The target was the CST complex subunit Ten1 from Dothideomycetes.

Target sequence: MSGPVPSNLVLLGDLGKCAPGTKVRFLGCVEEYVIKTGTLRLKHDFSASSAPVVANVDIEHVLERVKRSDLELGTWLNVIGHVEHRPEKGVFIQAVAIWDAGNVDLKAYEKAVEKRKEVG

Starting nanobody, numbered sequentially along the chain: QVQLVESGGGLVQAGGSLRLSCAASGRTSRIIFVGWFRQAPGKEREFVAAIMLIFDLTYYADSVKGRFTISRDNAKNTVYLQMNSLKPEDTAVYYCAAKLRHKIDITDPGYWAYWGQGTQVTVSS

Structure prediction before any mutation:
């Protein structure tokens, strides 16, 4: 009897450190939906100490569940998906779930992620 | 199976306008994009415009931005290409096409699954 694979709660900026196939959960803010390639680009501003990191999220498998409002610039989204490393194109996430994060407390989120790293 | 039928082509003077229609029928529920390509004699087929049906999001070739508008009427299962400020270099056979895949470059005609028969647009000087 098998259960669902648990997702790893991560910061968007750390997605590049995840092994391909890793199931992750992260928070990101919509920067752009690239129609030409079907890619949802999310950013994270929890730490403004370096160049912004952008996650490339493939939404093909969740299209029927995504609302147009979820794609608007500035919308905060929860994403669950699998990490995919594409040569020359960087880190992509194959989304399995996306939903509006609403009025998310970004500092509480960052603190929760940091606590998981300390315990582990 | 999807069938696409274009209409609205014809002869128009430079600076004029024309509206093309593409009526889709058959098993249309899996279509992600409907778009337009064009082909002038002796040239390769080139991307013009596309609309993503679920979100009504549009994408245009640089050569037509600001002059052409793609839209749809969901109730009639029809996509339109409004062509304004036409130039002689817009003269071509215009093809409607349907794409079933989301993540492959939409400007590449090789990844579009269904095609209409084409409608001639001729822009005279």
């Amino acid at each position: 009897m098998s259960g669902p694979v648990p997702s790893n709660l991560v910061l968007l900026g750390d997605l590049g450190k995840c092994a391909p196939g890793t199931k992750v959960r992260f928070l990101g803010c919509v920067e752009e939906y690239v129609i030409k390639t079907g890619t949802l680009r999310l950013k994270h501003d929890f730490s403004a100490s370096s160049a912004p990191v952008v996650a490339n999220v493939d939404i093909e498998h969740v299209l029927e569940r995504v609302k147009r409002s979820d794609l608007e610039l500035g919308t905060w989204l929860n994403v669950i998906g699998h990490v995919e490393h594409r040569p020359e194109k960087g880190v992509f996430i194959q989304a399995v779930a996306i939903w509006d994060a609403g009025n998310v407390d970004l500092k509480a989120y960052e603190k929760a992620v940091e606590k998981r790293k300390e315990v582990g | 199976q999807v069938q696409l039928v274009e209409s609205g082509g014809g002869l128009v003077q430079a600076g004029g306008s024309l509206r093309l229609s593409c009526a889709a029928s058959g098993r249309t529920s899996r279509i992600i994009f409907v778009g337009w390509f064009r082909q002038a004699p002796g040239k390769e087929r080139e991307f013009v415009a596309a609309i993503m049906l679920i979100f009504d999001l549009t994408y245009y070739a640089d050569s037509v931005k600001g002059r052409f508008t793609i839209s749809r009427d969901n109730a009639k299962n029809t996509v339109y290409l409004q062509m304004n400020s036409l130039k002689p270099e817009d003269t071509a056979v215009y093809y409607c096409a349907a794409k079933l895949r989301h993540k492959i470059d939409i400007t590449d005609p090789g990844y579009w699954a269904y095609w209409g028969q084409g409608t001639q647009v001729t822009v005279s000087s």

All structures and outcomes described here were computed, and none was confirmed by experiment.

Against the target, Leu57 to Arg with Thr107 to Ser made for a much worse predicted binder. In the parent, the best design so far, Leu57 of CDR2 packed against the target's Tyr33, Ile35 and Arg68, while Thr107 of CDR3 only grazed its Lys36. The mutant could not be placed reliably, but a positive charge beside Arg68 may have been unfavorable.

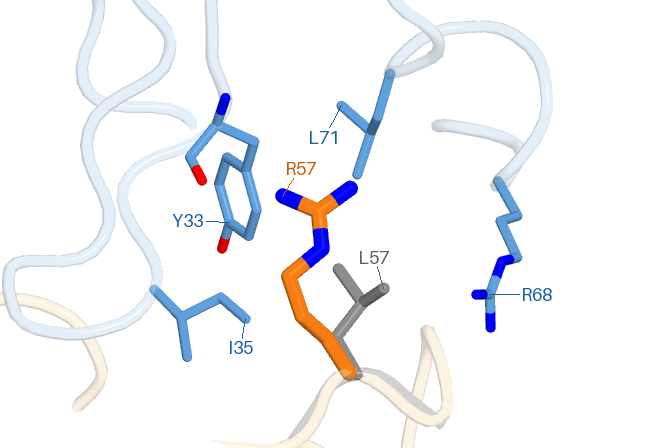
Leu57 to Arg, overlaid on the parent's pose, with the old side chain gray, the new one orange and target Tyr33, Ile35, Arg68 and Leu71 blue. These views use one predicted model apiece and draw its polar contacts as dashes; some don't hold up in repeat predictions, and the text doesn't count them.

According to the prediction, Ile32 to Met, Phe55 to Leu and Leu57 to Gly made the binder far worse at holding the target. Ile32 of CDR1 was peripheral, but Phe55 of CDR2 had lain against the target's Leu63, Val66, Lys67, Arg68 and Leu71. No dependable pose emerged, plausibly because two neighboring hydrophobic contacts shrank at once.

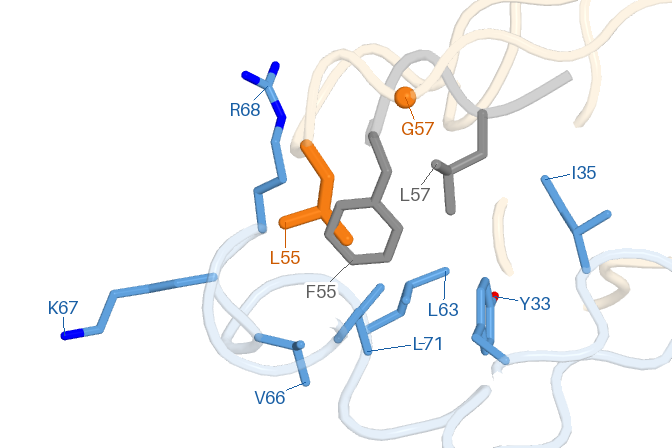
Phe55 to Leu and Leu57 to Gly, with target Tyr33, Ile35, Leu63, Arg68 and Leu71.

Carrying Ile54 to Val, Asp56 to Glu and Leu57 to Phe, the binder was predicted to bind worse than the parent. Ile54 had only brushed the target's Leu63 and Glu64, and Asp56 its Arg68. The pose was uncertain, though phenylalanine may have fitted leucine's site poorly despite being hydrophobic.

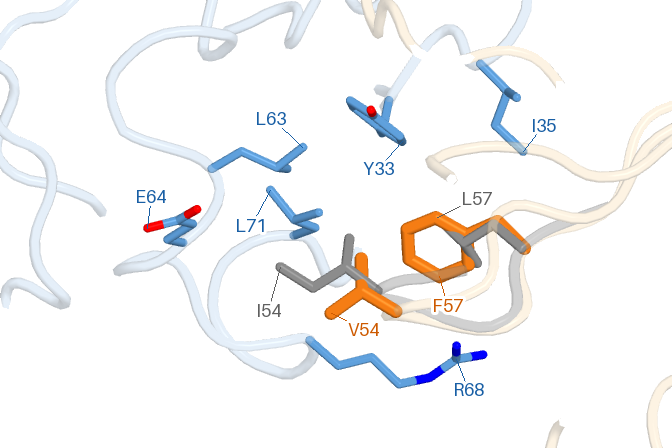
Leu57 to Phe and Ile54 to Val, with target Tyr33, Ile35, Leu63, Glu64 and Arg68.

Incorporating Lys103 to Arg and Ile106 to Trp was expected to reduce affinity sharply. In CDR3, Lys103 had formed a salt bridge with the target's Asp58, close to the like-charged Arg86, and Ile106 had met its Lys36 through packing and a backbone hydrogen bond. Both replacements were larger, so crowding was possible, but no trustworthy pose showed it.

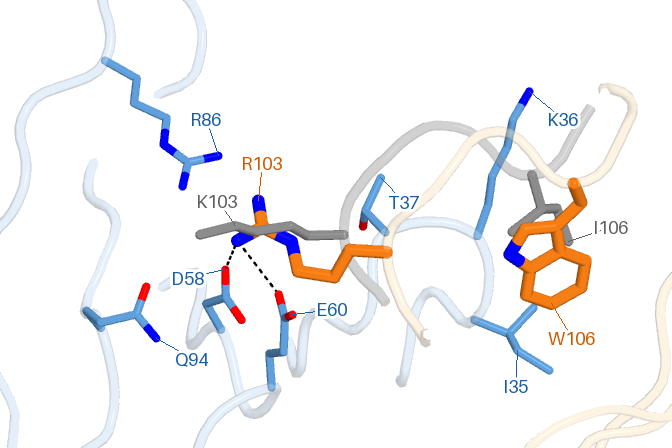
Lys103 to Arg and Ile106 to Trp, with target Lys36, Asp58, Glu60 and Arg86.

Predicted binding, given Phe55 to Gln and Thr58 to Trp, dropped steeply. The binder's Thr58 had scarcely reached the target's Ile35. The mutant's placement was unresolved, but flexible, polar glutamine was probably a poor substitute for a ring resting on the target's Leu63 and Leu71.

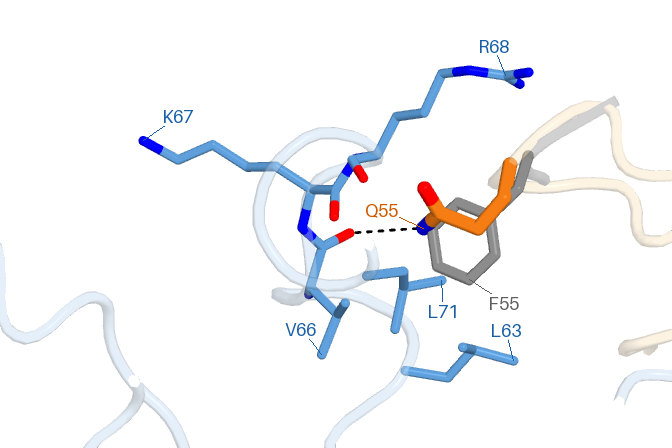
Phe55 to Gln, with target Leu63, Val66, Lys67, Arg68 and Leu71.

With Phe55 to Met, Tyr59 to Phe and Lys103 to Gln on the binder, computed binding was far down against the parent. These mutations removed the ring at 55, the hydroxyl of a CDR2 tyrosine that lay against the target's Lys36, and the charge that paired with its Asp58. Without a credible pose, their effects could not be separated.

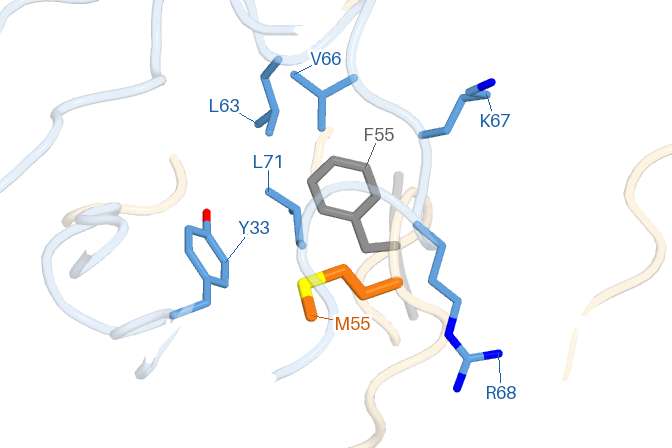
Phe55 to Met, with target Tyr33, Leu63, Val66, Arg68 and Leu71.

Against the target, Phe33 to Val, Ile54 to Asn and Asp105 to Glu made for a far weaker binder in the model. Phe33 of CDR1 had covered the target's Ile35, and Asp105 of CDR3 had made a salt bridge with its Lys36. The new arrangement was uncertain, but valine and asparagine offered less hydrophobic surface, and glutamate kept the charge at a different reach.

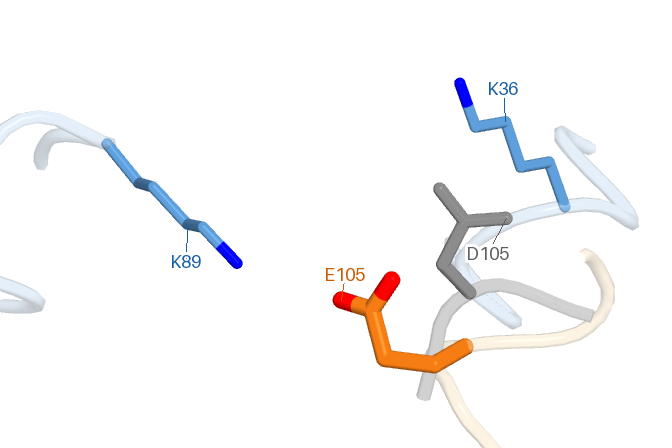
Asp105 to Glu, with target Lys36 and Lys89.

According to the prediction, Phe33 to Tyr, Tyr59 to Ser and Lys103 to Arg left the binder much less able to hold the target. No reliable pose was found. Serine may have been too short to replace the packing on the target's Lys36, although the hydroxyl added near its Ile35 or the bulkier cation near its Asp58 could also have mattered.

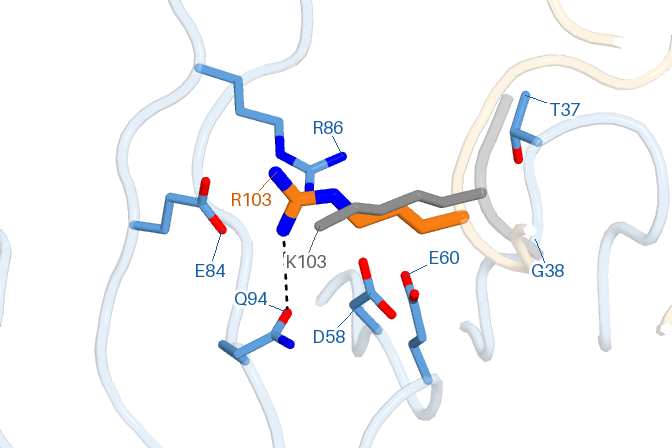
Lys103 to Arg, with target Asp58, Glu60, Glu84 and Arg86.

Carrying Phe55 to Leu and Leu57 to Glu, the binder was modelled as binding far worse than the parent. Glutamate could in principle have paired with the target's Arg68, but it also brought charge toward Ile35, while position 55 lost its ring. The position of the mutant on the target remained doubtful.

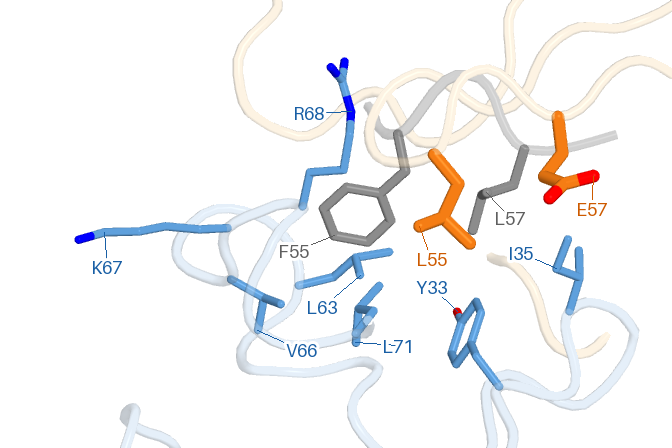
Phe55 to Leu and Leu57 to Glu, with target Tyr33, Ile35, Leu63, Arg68 and Leu71.

Incorporating Phe33 to Leu and Leu57 to Tyr was predicted to reduce affinity. Both original residues had touched the target's Ile35, and the new contacts could not be established. As with phenylalanine, a ring at 57 accompanied a milder loss than the other replacements, suggesting that it preserved some packing.

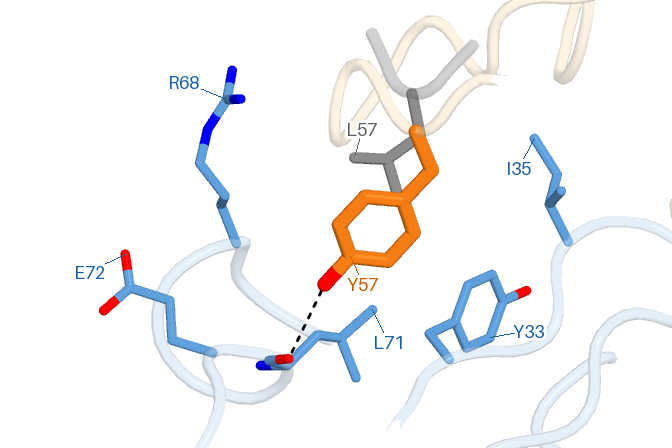
Leu57 to Tyr, with target Tyr33, Ile35, Arg68, Leu71 and Glu72.

Modelled binding, given Phe55 to Trp, Asp56 to Glu and Asp105 to Ile, fell heavily. Isoleucine could not maintain the salt bridge to the target's Lys36, and tryptophan may have been too large for the site between its Leu63 and Leu71. No convincing pose distinguished these explanations.

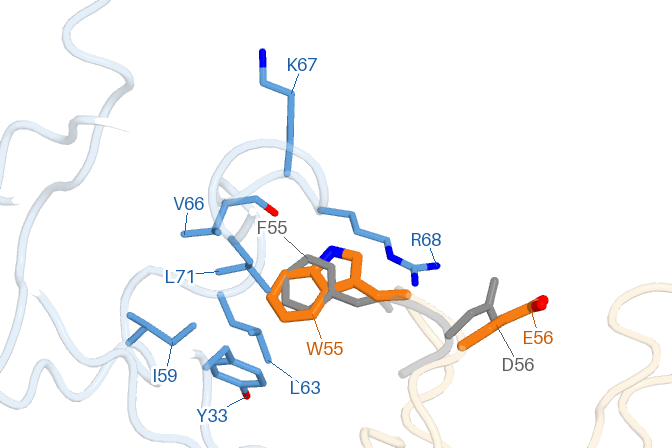
Phe55 to Trp and Asp56 to Glu, with target Leu63, Val66, Lys67, Arg68 and Leu71.

With Leu57 to Ala and Asp105 to Glu, predicted binding was well below the parent's. The complex was poorly defined, but alanine presumably left a gap against the target's Tyr33 and Ile35, and the longer acid may have shifted the pairing with its Lys36.

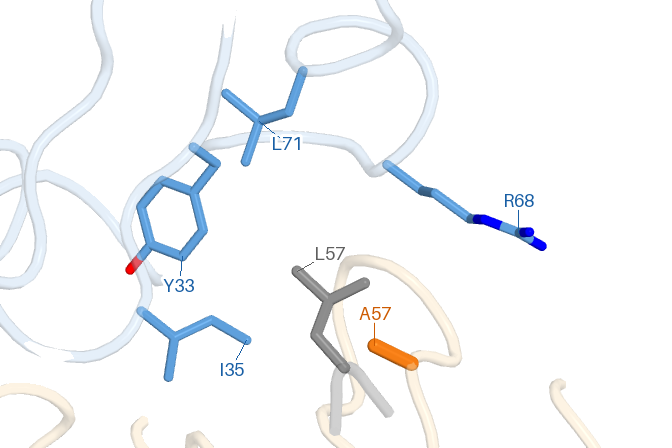
Leu57 to Ala, with target Tyr33, Ile35, Arg68 and Leu71.

Against the target, Phe33 to Trp with Met52 to Gln made for a much poorer predicted binder. Met52 of CDR2 had rested on the target's Tyr33 and Leu63. The mutant had no settled pose, though a polar amide there, or a larger ring against the target's Ile35, could have disturbed the packing.

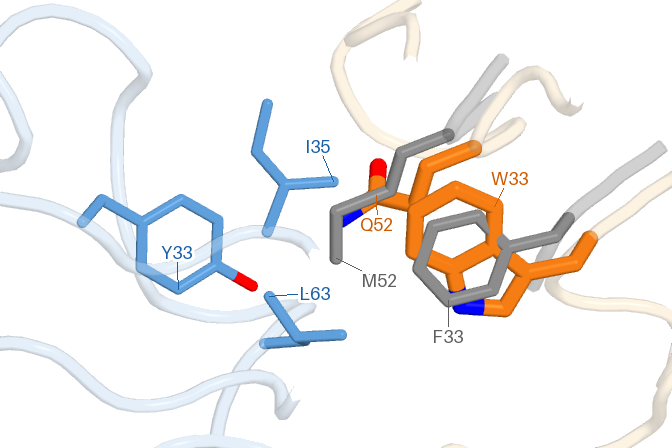
Met52 to Gln and Phe33 to Trp, with target Tyr33, Ile35 and Leu63.

According to the prediction, Phe55 to Tyr and His102 to Ser made the binder far better at holding the target. Tyr55 kept the packing on the target's Leu63, Arg68 and Leu71 and the backbone hydrogen bond to Arg68, and added hydrogen bonds to the backbone of Leu63 and Val66. Tyrosine thus appeared to preserve the ring's fit while satisfying polar backbone groups.

In CDR3, His102 had hydrogen-bonded to the target's Tyr33 and packed against it, Gly38, Ile59, Glu60 and Leu63. The smaller Ser102 instead bonded to Glu60 through both backbone and side chain. The binder's Lys103 also gained a backbone hydrogen bond to Glu60, and its Ile54 came to rest on the target's Glu64. Neither mutation was tested alone, and both were carried into the new parent.

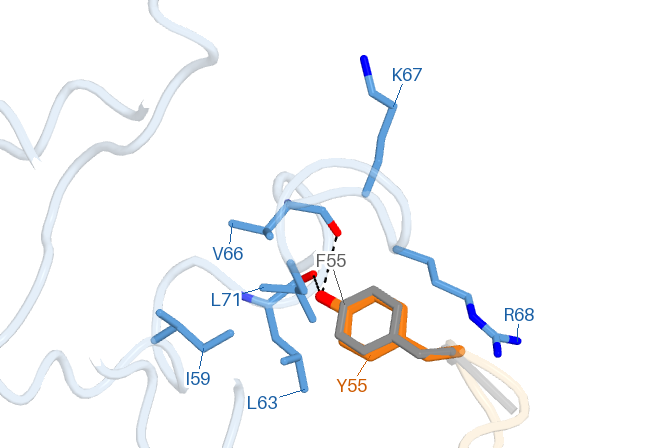
Phe55 to Tyr, with target Leu63, Val66, Lys67, Arg68 and Leu71.

Carrying Val34 to Met, Lys99 to Thr and Ile106 to Leu, the binder was predicted to bind better than this parent. Positions 34 (CDR1) and 99 (CDR3) had no persistent target contact before or after. Leu106 exchanged the packing and backbone hydrogen bond with the target's Lys36 for packing on its Ile35, while the binder's Lys103 gained contact with Thr37 and Gly38 and a salt bridge to Glu60.

Some CDR2 contacts lapsed, namely Met52 with the target's Leu63, Leu57 with its Ile35, and the Tyr55 hydrogen bond to its Val66. A better seating of CDR3 may have outweighed these losses, though no single mutation could be credited. All three were retained.

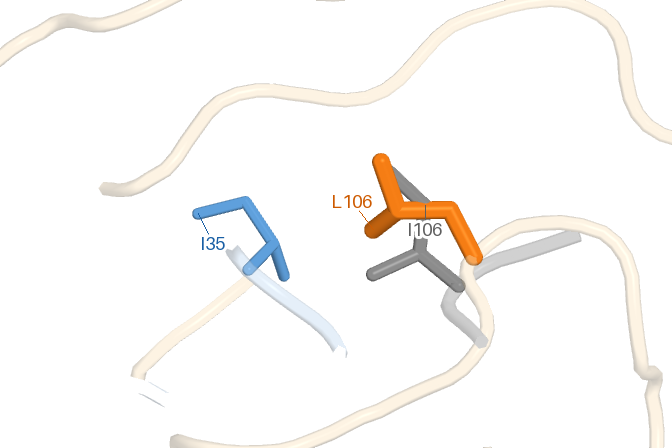
Ile106 to Leu beside target Ile35, with the parent overlaid on the new pose.

Incorporating Met52 to Tyr, Asp56 to Trp and Ile104 to Thr was expected to reduce affinity greatly. Tyr52 kept the packing on the target's Tyr33 and added a hydrogen bond to it, and Trp56 preserved the backbone bond to Arg68. Thr104, replacing a marginal CDR3 residue, bonded to the backbone of the target's Ile35. However, the binder's Tyr55 lost its packing on Leu63, and Leu57 its packing on Tyr33. The bulkier residues may have displaced CDR2, at a cost the new hydrogen bonds did not repay.

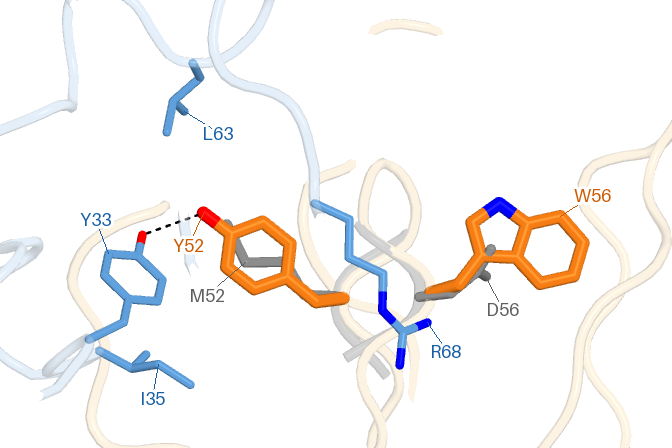
Met52 to Tyr and Asp56 to Trp, with target Tyr33, Ile35, Leu63 and Arg68.

The best design therefore combined Val34 to Met, Phe55 to Tyr, Lys99 to Thr, His102 to Ser and Ile106 to Leu. Its predicted binding far exceeded that of the starting nanobody, with moderate confidence in the interface.

Final sequence: QVQLVESGGGLVQAGGSLRLSCAASGRTSRIIFMGWFRQAPGKEREFVAAIMLIYDLTYYADSVKGRFTISRDNAKNTVYLQMNSLKPEDTAVYYCAATLRSKIDLTDPGYWAYWGQGTQVTVSS

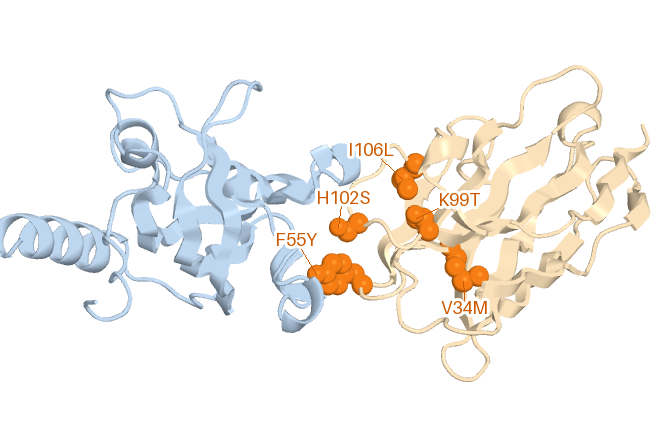
The final complex, with the target pale blue, the binder pale orange and the mutated side chains as orange spheres.

Overall, the predictions favored tyrosine at binder position 55, packing on the target from Leu63 to Leu71 and hydrogen-bonding to its backbone. Around it they favored hydrophobic side chains, with Met52 and Leu57 on the target's Tyr33, Ile54 against its Glu64, and Phe33, Tyr59 and Leu106 on its Ile35. In CDR3 they favored lysine at 103, bridging the target's Asp58 and Glu60. A small serine at 102 accompanied the largest gain, although it was not among the final contacts.

The predictions disfavored mutants with non-aromatic residues or tryptophan at 55, added bulk at 52 and 56, or replacements of the binder's Phe33, Leu57, Tyr59, Lys103 or Asp105. Because every mutant combined several changes, these preferences were inferred rather than isolated, but they pointed toward adding polar contacts only where the CDR2 packing was largely preserved.